A lone histidine sits among the helices and loops of this site on an antiterminator Q family protein from Cardiobacterium, the target of the nanobody followed here. Every structure and every effect on binding is a computed prediction, not a measurement.

Target: MSDYLDIENLLLRYGRWVRSGDGRVGYPRCAAFAAAIPAVIPDDAVADMADSEGERVGRAMQALKSVNGEAHKALVVRFVYGVTDDTTAGRQFGMGSRGKVWRLRQQGYHWLSGYFCAAEIS

Starting nanobody: EVQLQASGGGLVQAGGSLRLSCAASGSISDFFGTAWYRQSPGKERELVAKSLGRRPEYADSVKGRFTISNDAAKNTVDLQMNSLKPEDTAVYYCNALYLEYVGGRLVRQDVWGQGTQVTVSS

A model of the two together, with the target as the first chain:
């Protein structure tokens, strides 16, 4: 059960927005790491995200990175790179055990939930 | 934009050691992955070592002799080269996969450093 389903869905949409063709500004050509970054991201099932919403989520993600880089990395690995197996994420991206990856992701969810709540109040 | 500069090359006797350093203008904690390549005259540039998170991979010709690592204190990506052979003679280049936010969009950048000459005499 996920207490953060709305945040998870938002981040799935954000990941798709990041990977979309219109988001290719500054994308490099093939590098040594192209094959090492899996593109296991199906999906016609993930709703589109407007640019203004993508920019807003992006600002939140940048803010998270500045205060908790490990949690930020866990979210990027899962939602932008599509690595949903926490054991694989921990081993391949240096984030530790499966349990630590899960805890880092929960920290990211909690922080983003608070970030968006504070933004609405102001 | 991130800039890379490789250094530490030189002339060394066979069997000797060198440590190459790749200095970055941005924080190396932001690198998703790093690599070292080399190029001998008349040959194509070849991968020597790469690291994605904590998972280094090496060309067969250098396994056991070379080690890629990060030095957070110096903000460098290093290549320790031991038991050098004349066939290791080449210009060595560093490469990094860098992620940056552009308009809220997390964008993959592939950056290269200038080369440093390594010459191994018999």
């Amino acid at each position: 059960m996920s207490d953060y389903l709305d945040i998870e869905n938002l981040l799935l949409r954000y990941g798709r927005w990041v990977r979309s063709g219109d988001g290719r500004v500054g994308y490099p050509r093939c590098a040594a790491f192209a094959a090492a970054i899996p593109a296991v991201i199906p999906d016609d099932a993930v709703a589109d995200m407007a640019d203004s919403e993508g920019e807003r989520v992006g600002r939140a993600m940048q803010a998270l990175k500045s205060v908790n880089g490990e949690a930020h990395k866990a979210l990027v690995v899962r939602f932008v790179y599509g690595v949903t197996d926490d054991t694989t994420a921990g081993r391949q991206f240096g984030m530790g055990s499966r349990g630590k990856v899960w805890r880092l992701r929960q920290q990211g969810y909690h922080w983003l939930s608070g970030y968006f709540c504070a933004a609405e109040i102001s | 934009e991130v800039q890379l500069q490789a250094s530490g090359g030189g002339l060394v006797q066979a069997g000797g050691s060198l440590r190459l350093s790749c200095a970055a203008s941005g924080s190396i904690s932001d690198f998703f992955g790093t690599a070292w390549y080399r190029q001998s005259p008349g040959k194509e540039r070849e991968l020597v070592a790469k690291s994605l998170g904590r998972r280094p991979e090496y060309a067969d010709s250098v396994k056991g002799r070379f080690t890629i690592s990060n030095d957070a204190a110096k903000n460098t990506v290093d290549l320790q080269m031991n038991s050098l052979k004349p066939e290791d003679t080449a210009v060595y280049y560093c490469n990094a996969l860098y992620l940056e936010y552009v308009g809220g969009r997390l964008v993959r950048q592939d950056v290269w450093g200038q080369g440093t000459q390594v010459t191994v005499s018999s």

Numbering runs sequentially along each chain, not by an antibody scheme. Substitutions are always in the binder.

The first step is L99K+Y101E, in CDR3. L99 rests against target Y81, while Y101 lies on target M61, Q62 and H72 and hydrogen-bonds to that histidine. The prediction: a worse binder. No reliable pose emerges, perhaps because charges suit these partly nonpolar surfaces poorly.

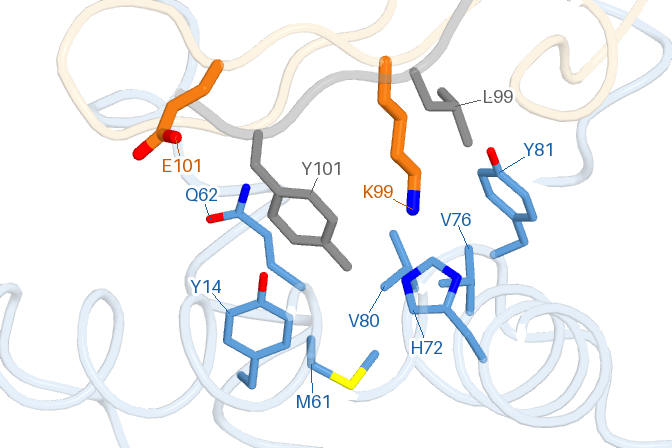
L99K+Y101E overlaid on the earlier pose near target H72 and Y81, with old side chains gray, new ones orange and target residues blue. The close-ups each come from a single predicted structure, whose polar contacts are dashed; only those that persist from model to model count as bonds in the text.

L106R replaces a CDR3 leucine that touches target V76. It is predicted to impair binding. The variant cannot be placed with confidence; a long, charged arginine is probably a poor partner for valine.

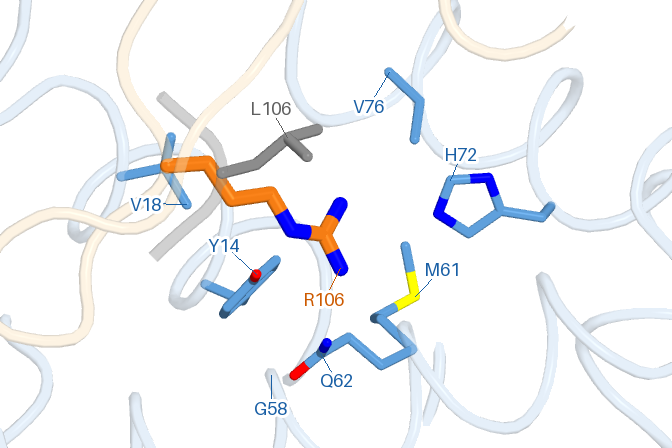
L106R overlaid on the earlier pose near target V18 and V76.

G33K changes a CDR1 glycine that grazes target F33. Predicted engagement remains about steady. The lysine finds no lasting partner, and a shifted pose separates binder F32 from target F93 and binder L97 from target F33. Those contacts may be dispensable, and the substitution is not kept.

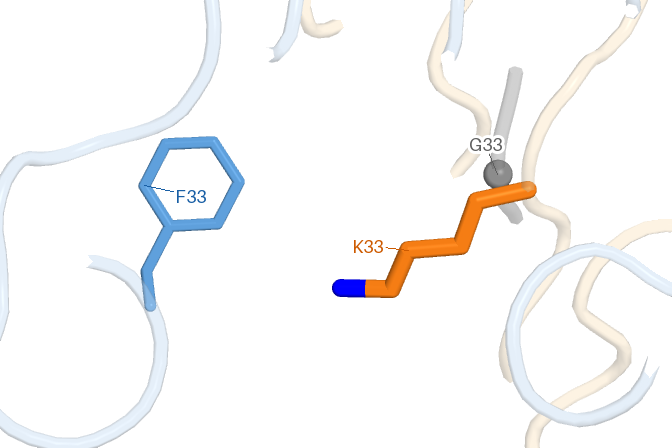
G33K beside target F33.

R55D+Y101P alters a CDR2 arginine that brushes target Q92, along with the tyrosine on target H72. The prediction: weaker binding. No dependable pose is found. Proline removes the aromatic ring and constrains the backbone, a plausible cause, though the charge reversal may contribute.

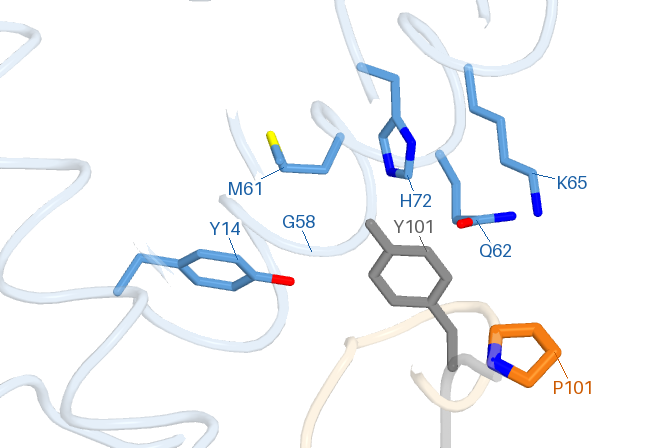
Y101P near target M61, Q62 and H72.

Next comes L52F+Y101H+V107T. In CDR2, L52 contacts target A36 and F93; in CDR3, Y101 holds target H72 and V107 skims target G23, V25 and G26. The combination appears to improve modelled binding and becomes the best design so far.

In a shifted pose, F52 meets target I37, P38, Y81 and F93, and the backbones of binder F52 and R54 hydrogen-bond to target Q92. H101 retains the bond to target H72, T107 has no steady partner, and CDR3 loses hydrogen bonds to target Y14 and W17. The larger ring at 52 plausibly suits its aromatic neighbours, but no substitution can be credited alone.

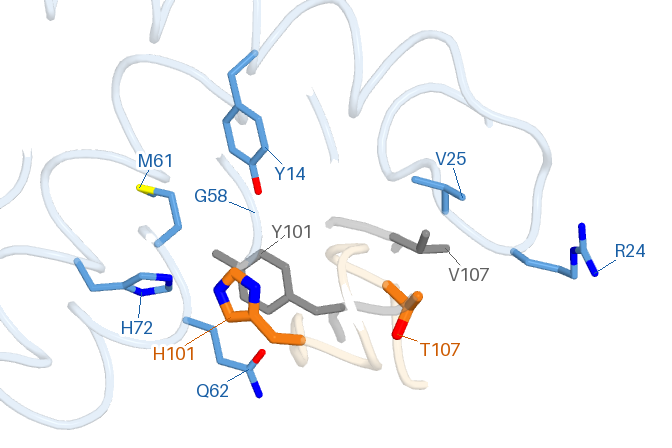
Y101H and V107T with target V25, M61, Q62 and H72.

F32V shrinks a CDR1 residue lying against target Y81. Engagement is expected to fade. Valine still reaches target Y81 and adds I37, so the contacts alone do not explain the loss; it may cover less surface than the ring.

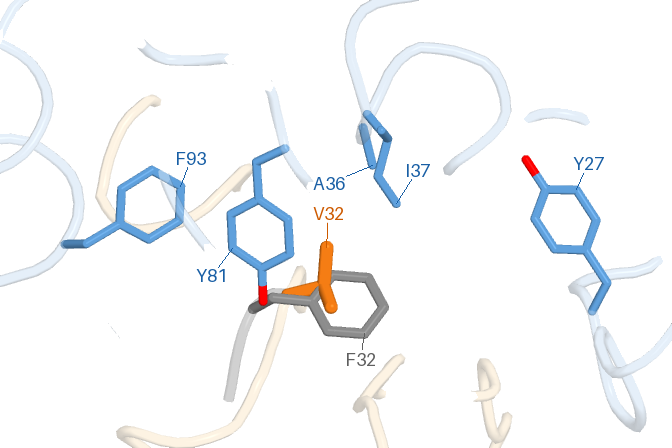
F32V near target I37 and Y81.

D110P changes a CDR3 aspartate that now has no stable target contact. The prediction: a better binder, which is carried forward. Proline has no stable contact either, but the pose adjusts and binder F32 gains target K73, V76 and V77. The benefit is probably indirect, perhaps from stiffening the loop or removing a charge.

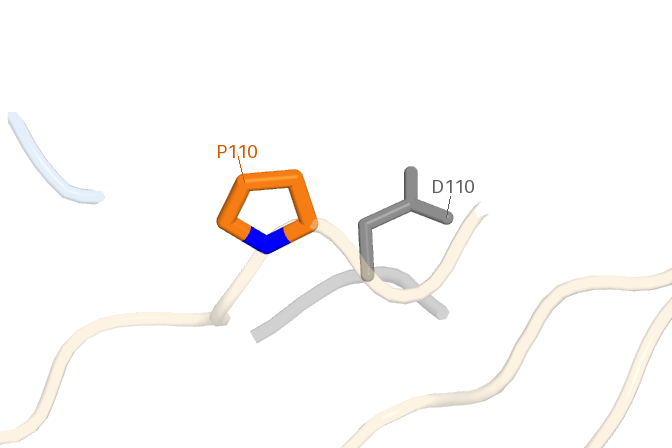
D110P, with no target residue close enough to draw.

S51F+L99R replaces a CDR2 serine that makes a backbone hydrogen bond with target Y27, and the leucine now against target V25 and Y81. The pair is predicted to impair binding severely. No trustworthy pose remains. Bulk at 51, charge at 99 or both could be responsible.

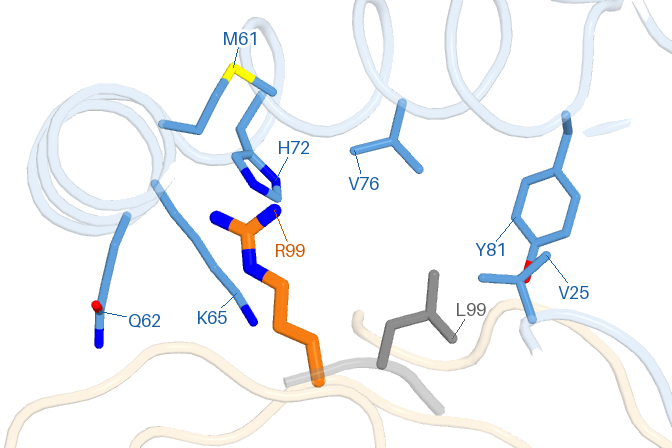
L99R overlaid on the earlier pose near target V25 and Y81.

In L97D+H101Y, the CDR3 leucine starts against target G26 and Y27, and the histidine against target M61 and Q62, bonded to H72. Predicted engagement intensifies, making this the best design so far.

The restored tyrosine both hydrogen-bonds to target H72 and presses against it, while D97 has no steady partner. As the pose moves, binder F32 trades target K73, V76 and V77 for V25 and P28, and binder F52 gains target Y27. Tyrosine's fuller fit may help, but so may the rearrangement, and the two substitutions cannot be separated.

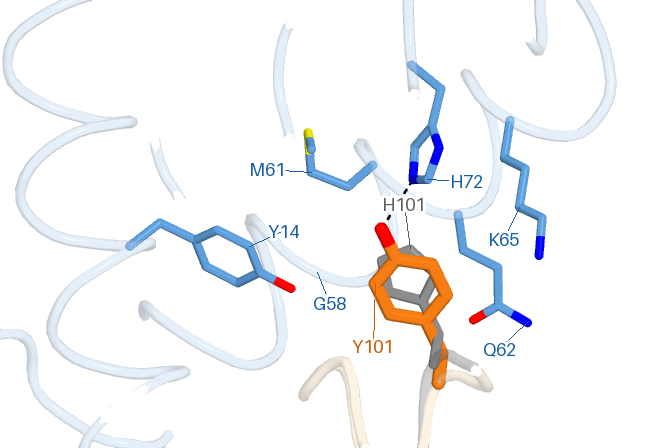
H101Y among target M61, Q62 and H72.

K50S+F52L changes a CDR2 lysine that just reaches target A32, and the ring nestled among target Y27, P28, Y81 and F93. The prediction: a much worse binder. S50 makes no lasting contact, and L52, in a shifted pose, touches only target F33 and F93. Leucine probably fills this aromatic patch less well, although losing the lysine may also matter.

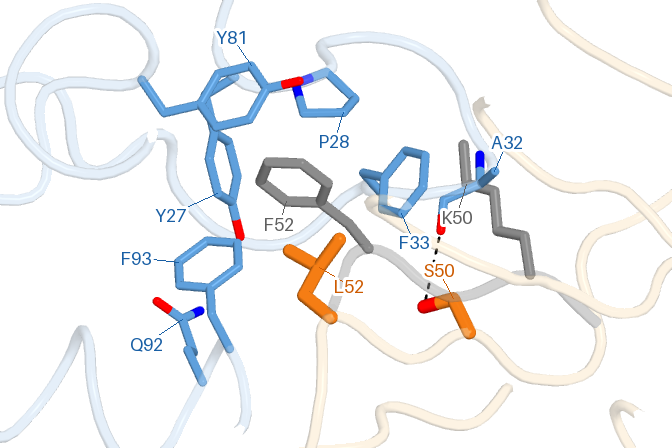
K50S+F52L with target Y27, P28, A32, Y81 and F93.

L99I+G103M+R108E falls entirely in CDR3. L99 now lightly touches target V25, K65 and Y81, and G103 grazes target W17 and E55. R108 lies along target R24 and V25, hydrogen-bonding to the backbones of G23 and R24 despite the latter's like charge. Modelled binding appears greatly impaired.

I99 and M103 make only glancing contacts, while E108 moves to target C30, F33 and Y81. Binder F32 loses target V25 and P28, and binder F52 loses target Y27. Glutamate might look a natural partner for target R24, but arginine's fit along that loop may matter more than charge. The other substitutions could share the blame.

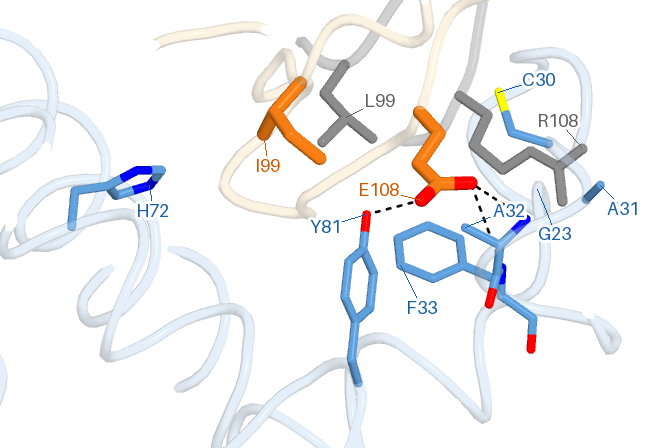
R108E and L99I with target C30, F33, H72 and Y81.

G104P+L106N replaces a CDR3 glycine whose backbone hydrogen-bonds to target Y14, and the leucine on target V76. Engagement is predicted to fade. Neither new residue holds a steady contact, and the pose shifts. Proline lacks glycine's flexibility and backbone NH, and polar asparagine is a poor match for valine, so either could loosen the loop's hold.

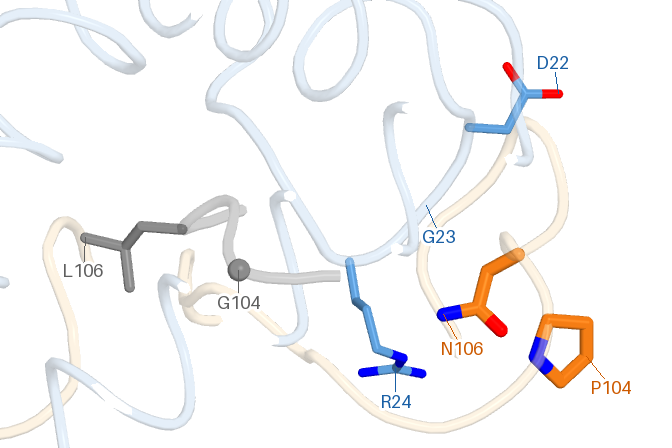
G104P+L106N near target D22, G23 and R24, with the old binder overlaid on the new pose.

L99E alone changes the leucine that brushes target V25, K65 and Y81. The prediction: a worse binder. Glutamate leans on target Y81 and hydrogen-bonds to it, but binder F32, F52 and R55 lose target V25, Y27 and A36, respectively. The new bond apparently fails to repay the disturbance elsewhere, or the cost of drawing a charge away from water.

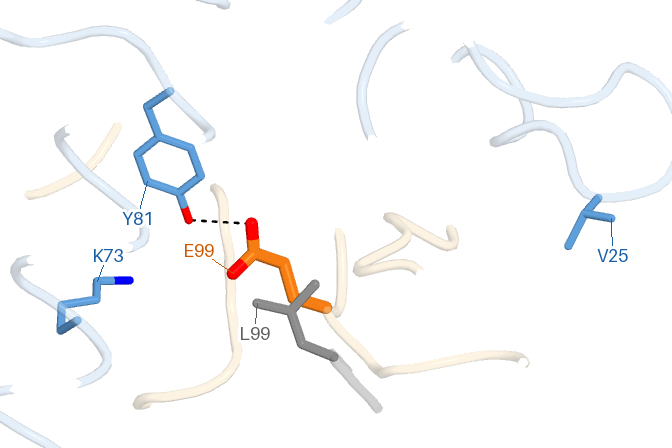
L99E near target V25, K73 and Y81.

L106P again replaces the leucine against target V76. It appears to impair computed binding sharply. Proline contacts target V18 and V80 instead, and binder F32 and F52 give up contacts with target V25, Y27 and P28. Being nonpolar seems insufficient here; leucine's reach and ordinary backbone probably count too.

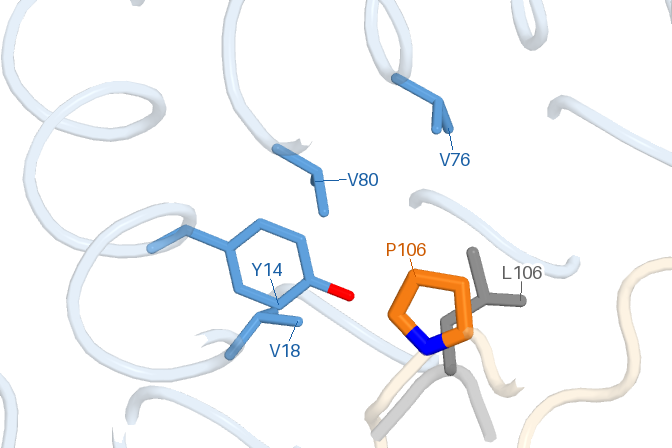
L106P with target V18, V76 and V80.

R55P removes an arginine that now rests on target F33 and Q92 and hydrogen-bonds to the backbone of target A36. Predicted engagement fades markedly. Proline finds no steady partner, and binder F52 and R54 lose their backbone bonds to target Q92, suggesting that it disturbs CDR2 beyond its own position.

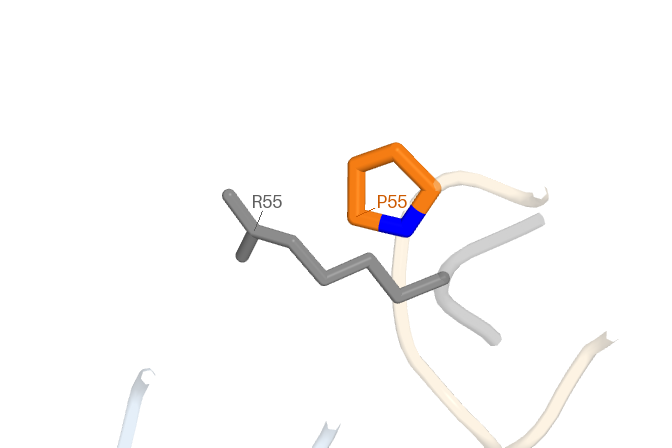
R55P, with the old binder overlaid on the new pose and no target residue close enough to draw.

The best design overall carries L52F+L97D+V107T+D110P, with tyrosine restored at 101. It has a confidently modelled interface and is predicted to bind far better than the start.

Final nanobody: EVQLQASGGGLVQAGGSLRLSCAASGSISDFFGTAWYRQSPGKERELVAKSFGRRPEYADSVKGRFTISNDAAKNTVDLQMNSLKPEDTAVYYCNADYLEYVGGRLTRQPVWGQGTQVTVSS

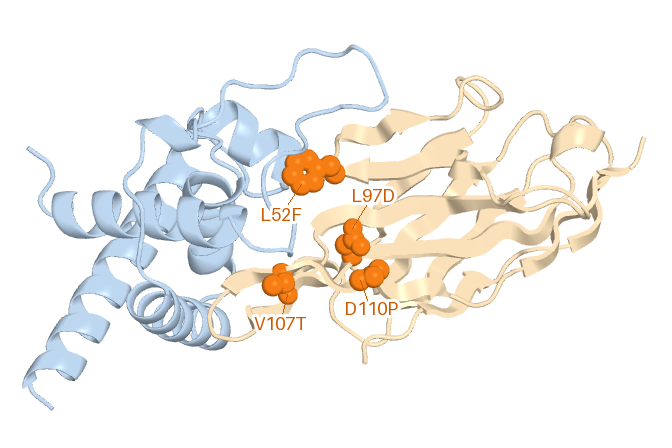
The final complex, with the target pale blue, the binder pale orange and side chains that differ from the start as orange spheres.

Against this target, the predictions favor an interface built on aromatic side chains. Binder F32 covers target V25, P28 and Y81, binder F52 sits among target Y27, P28, Y81 and F93, and binder Y101 lies on target M61 and Q62 while hydrogen-bonding to H72. Histidine at 101 can preserve that bond. Around these rings, they favor leucine at 99 and 106, the latter against target V76, and arginine at 55 reaching the target's backbone. Binder R108 and G104 also look worth keeping, though each changes only alongside other residues. Salt bridges from binder D30 to target K65 and binder R105 to target D51 appear in both the starting and final designs but go untested.

Proline is favored at 110, which lacks steady target contact, but not at 55 or 106, and it is suspect at 101 and 104. The predictions likewise argue against charge at 99 or 106, and against trading the rings for smaller aliphatic side chains.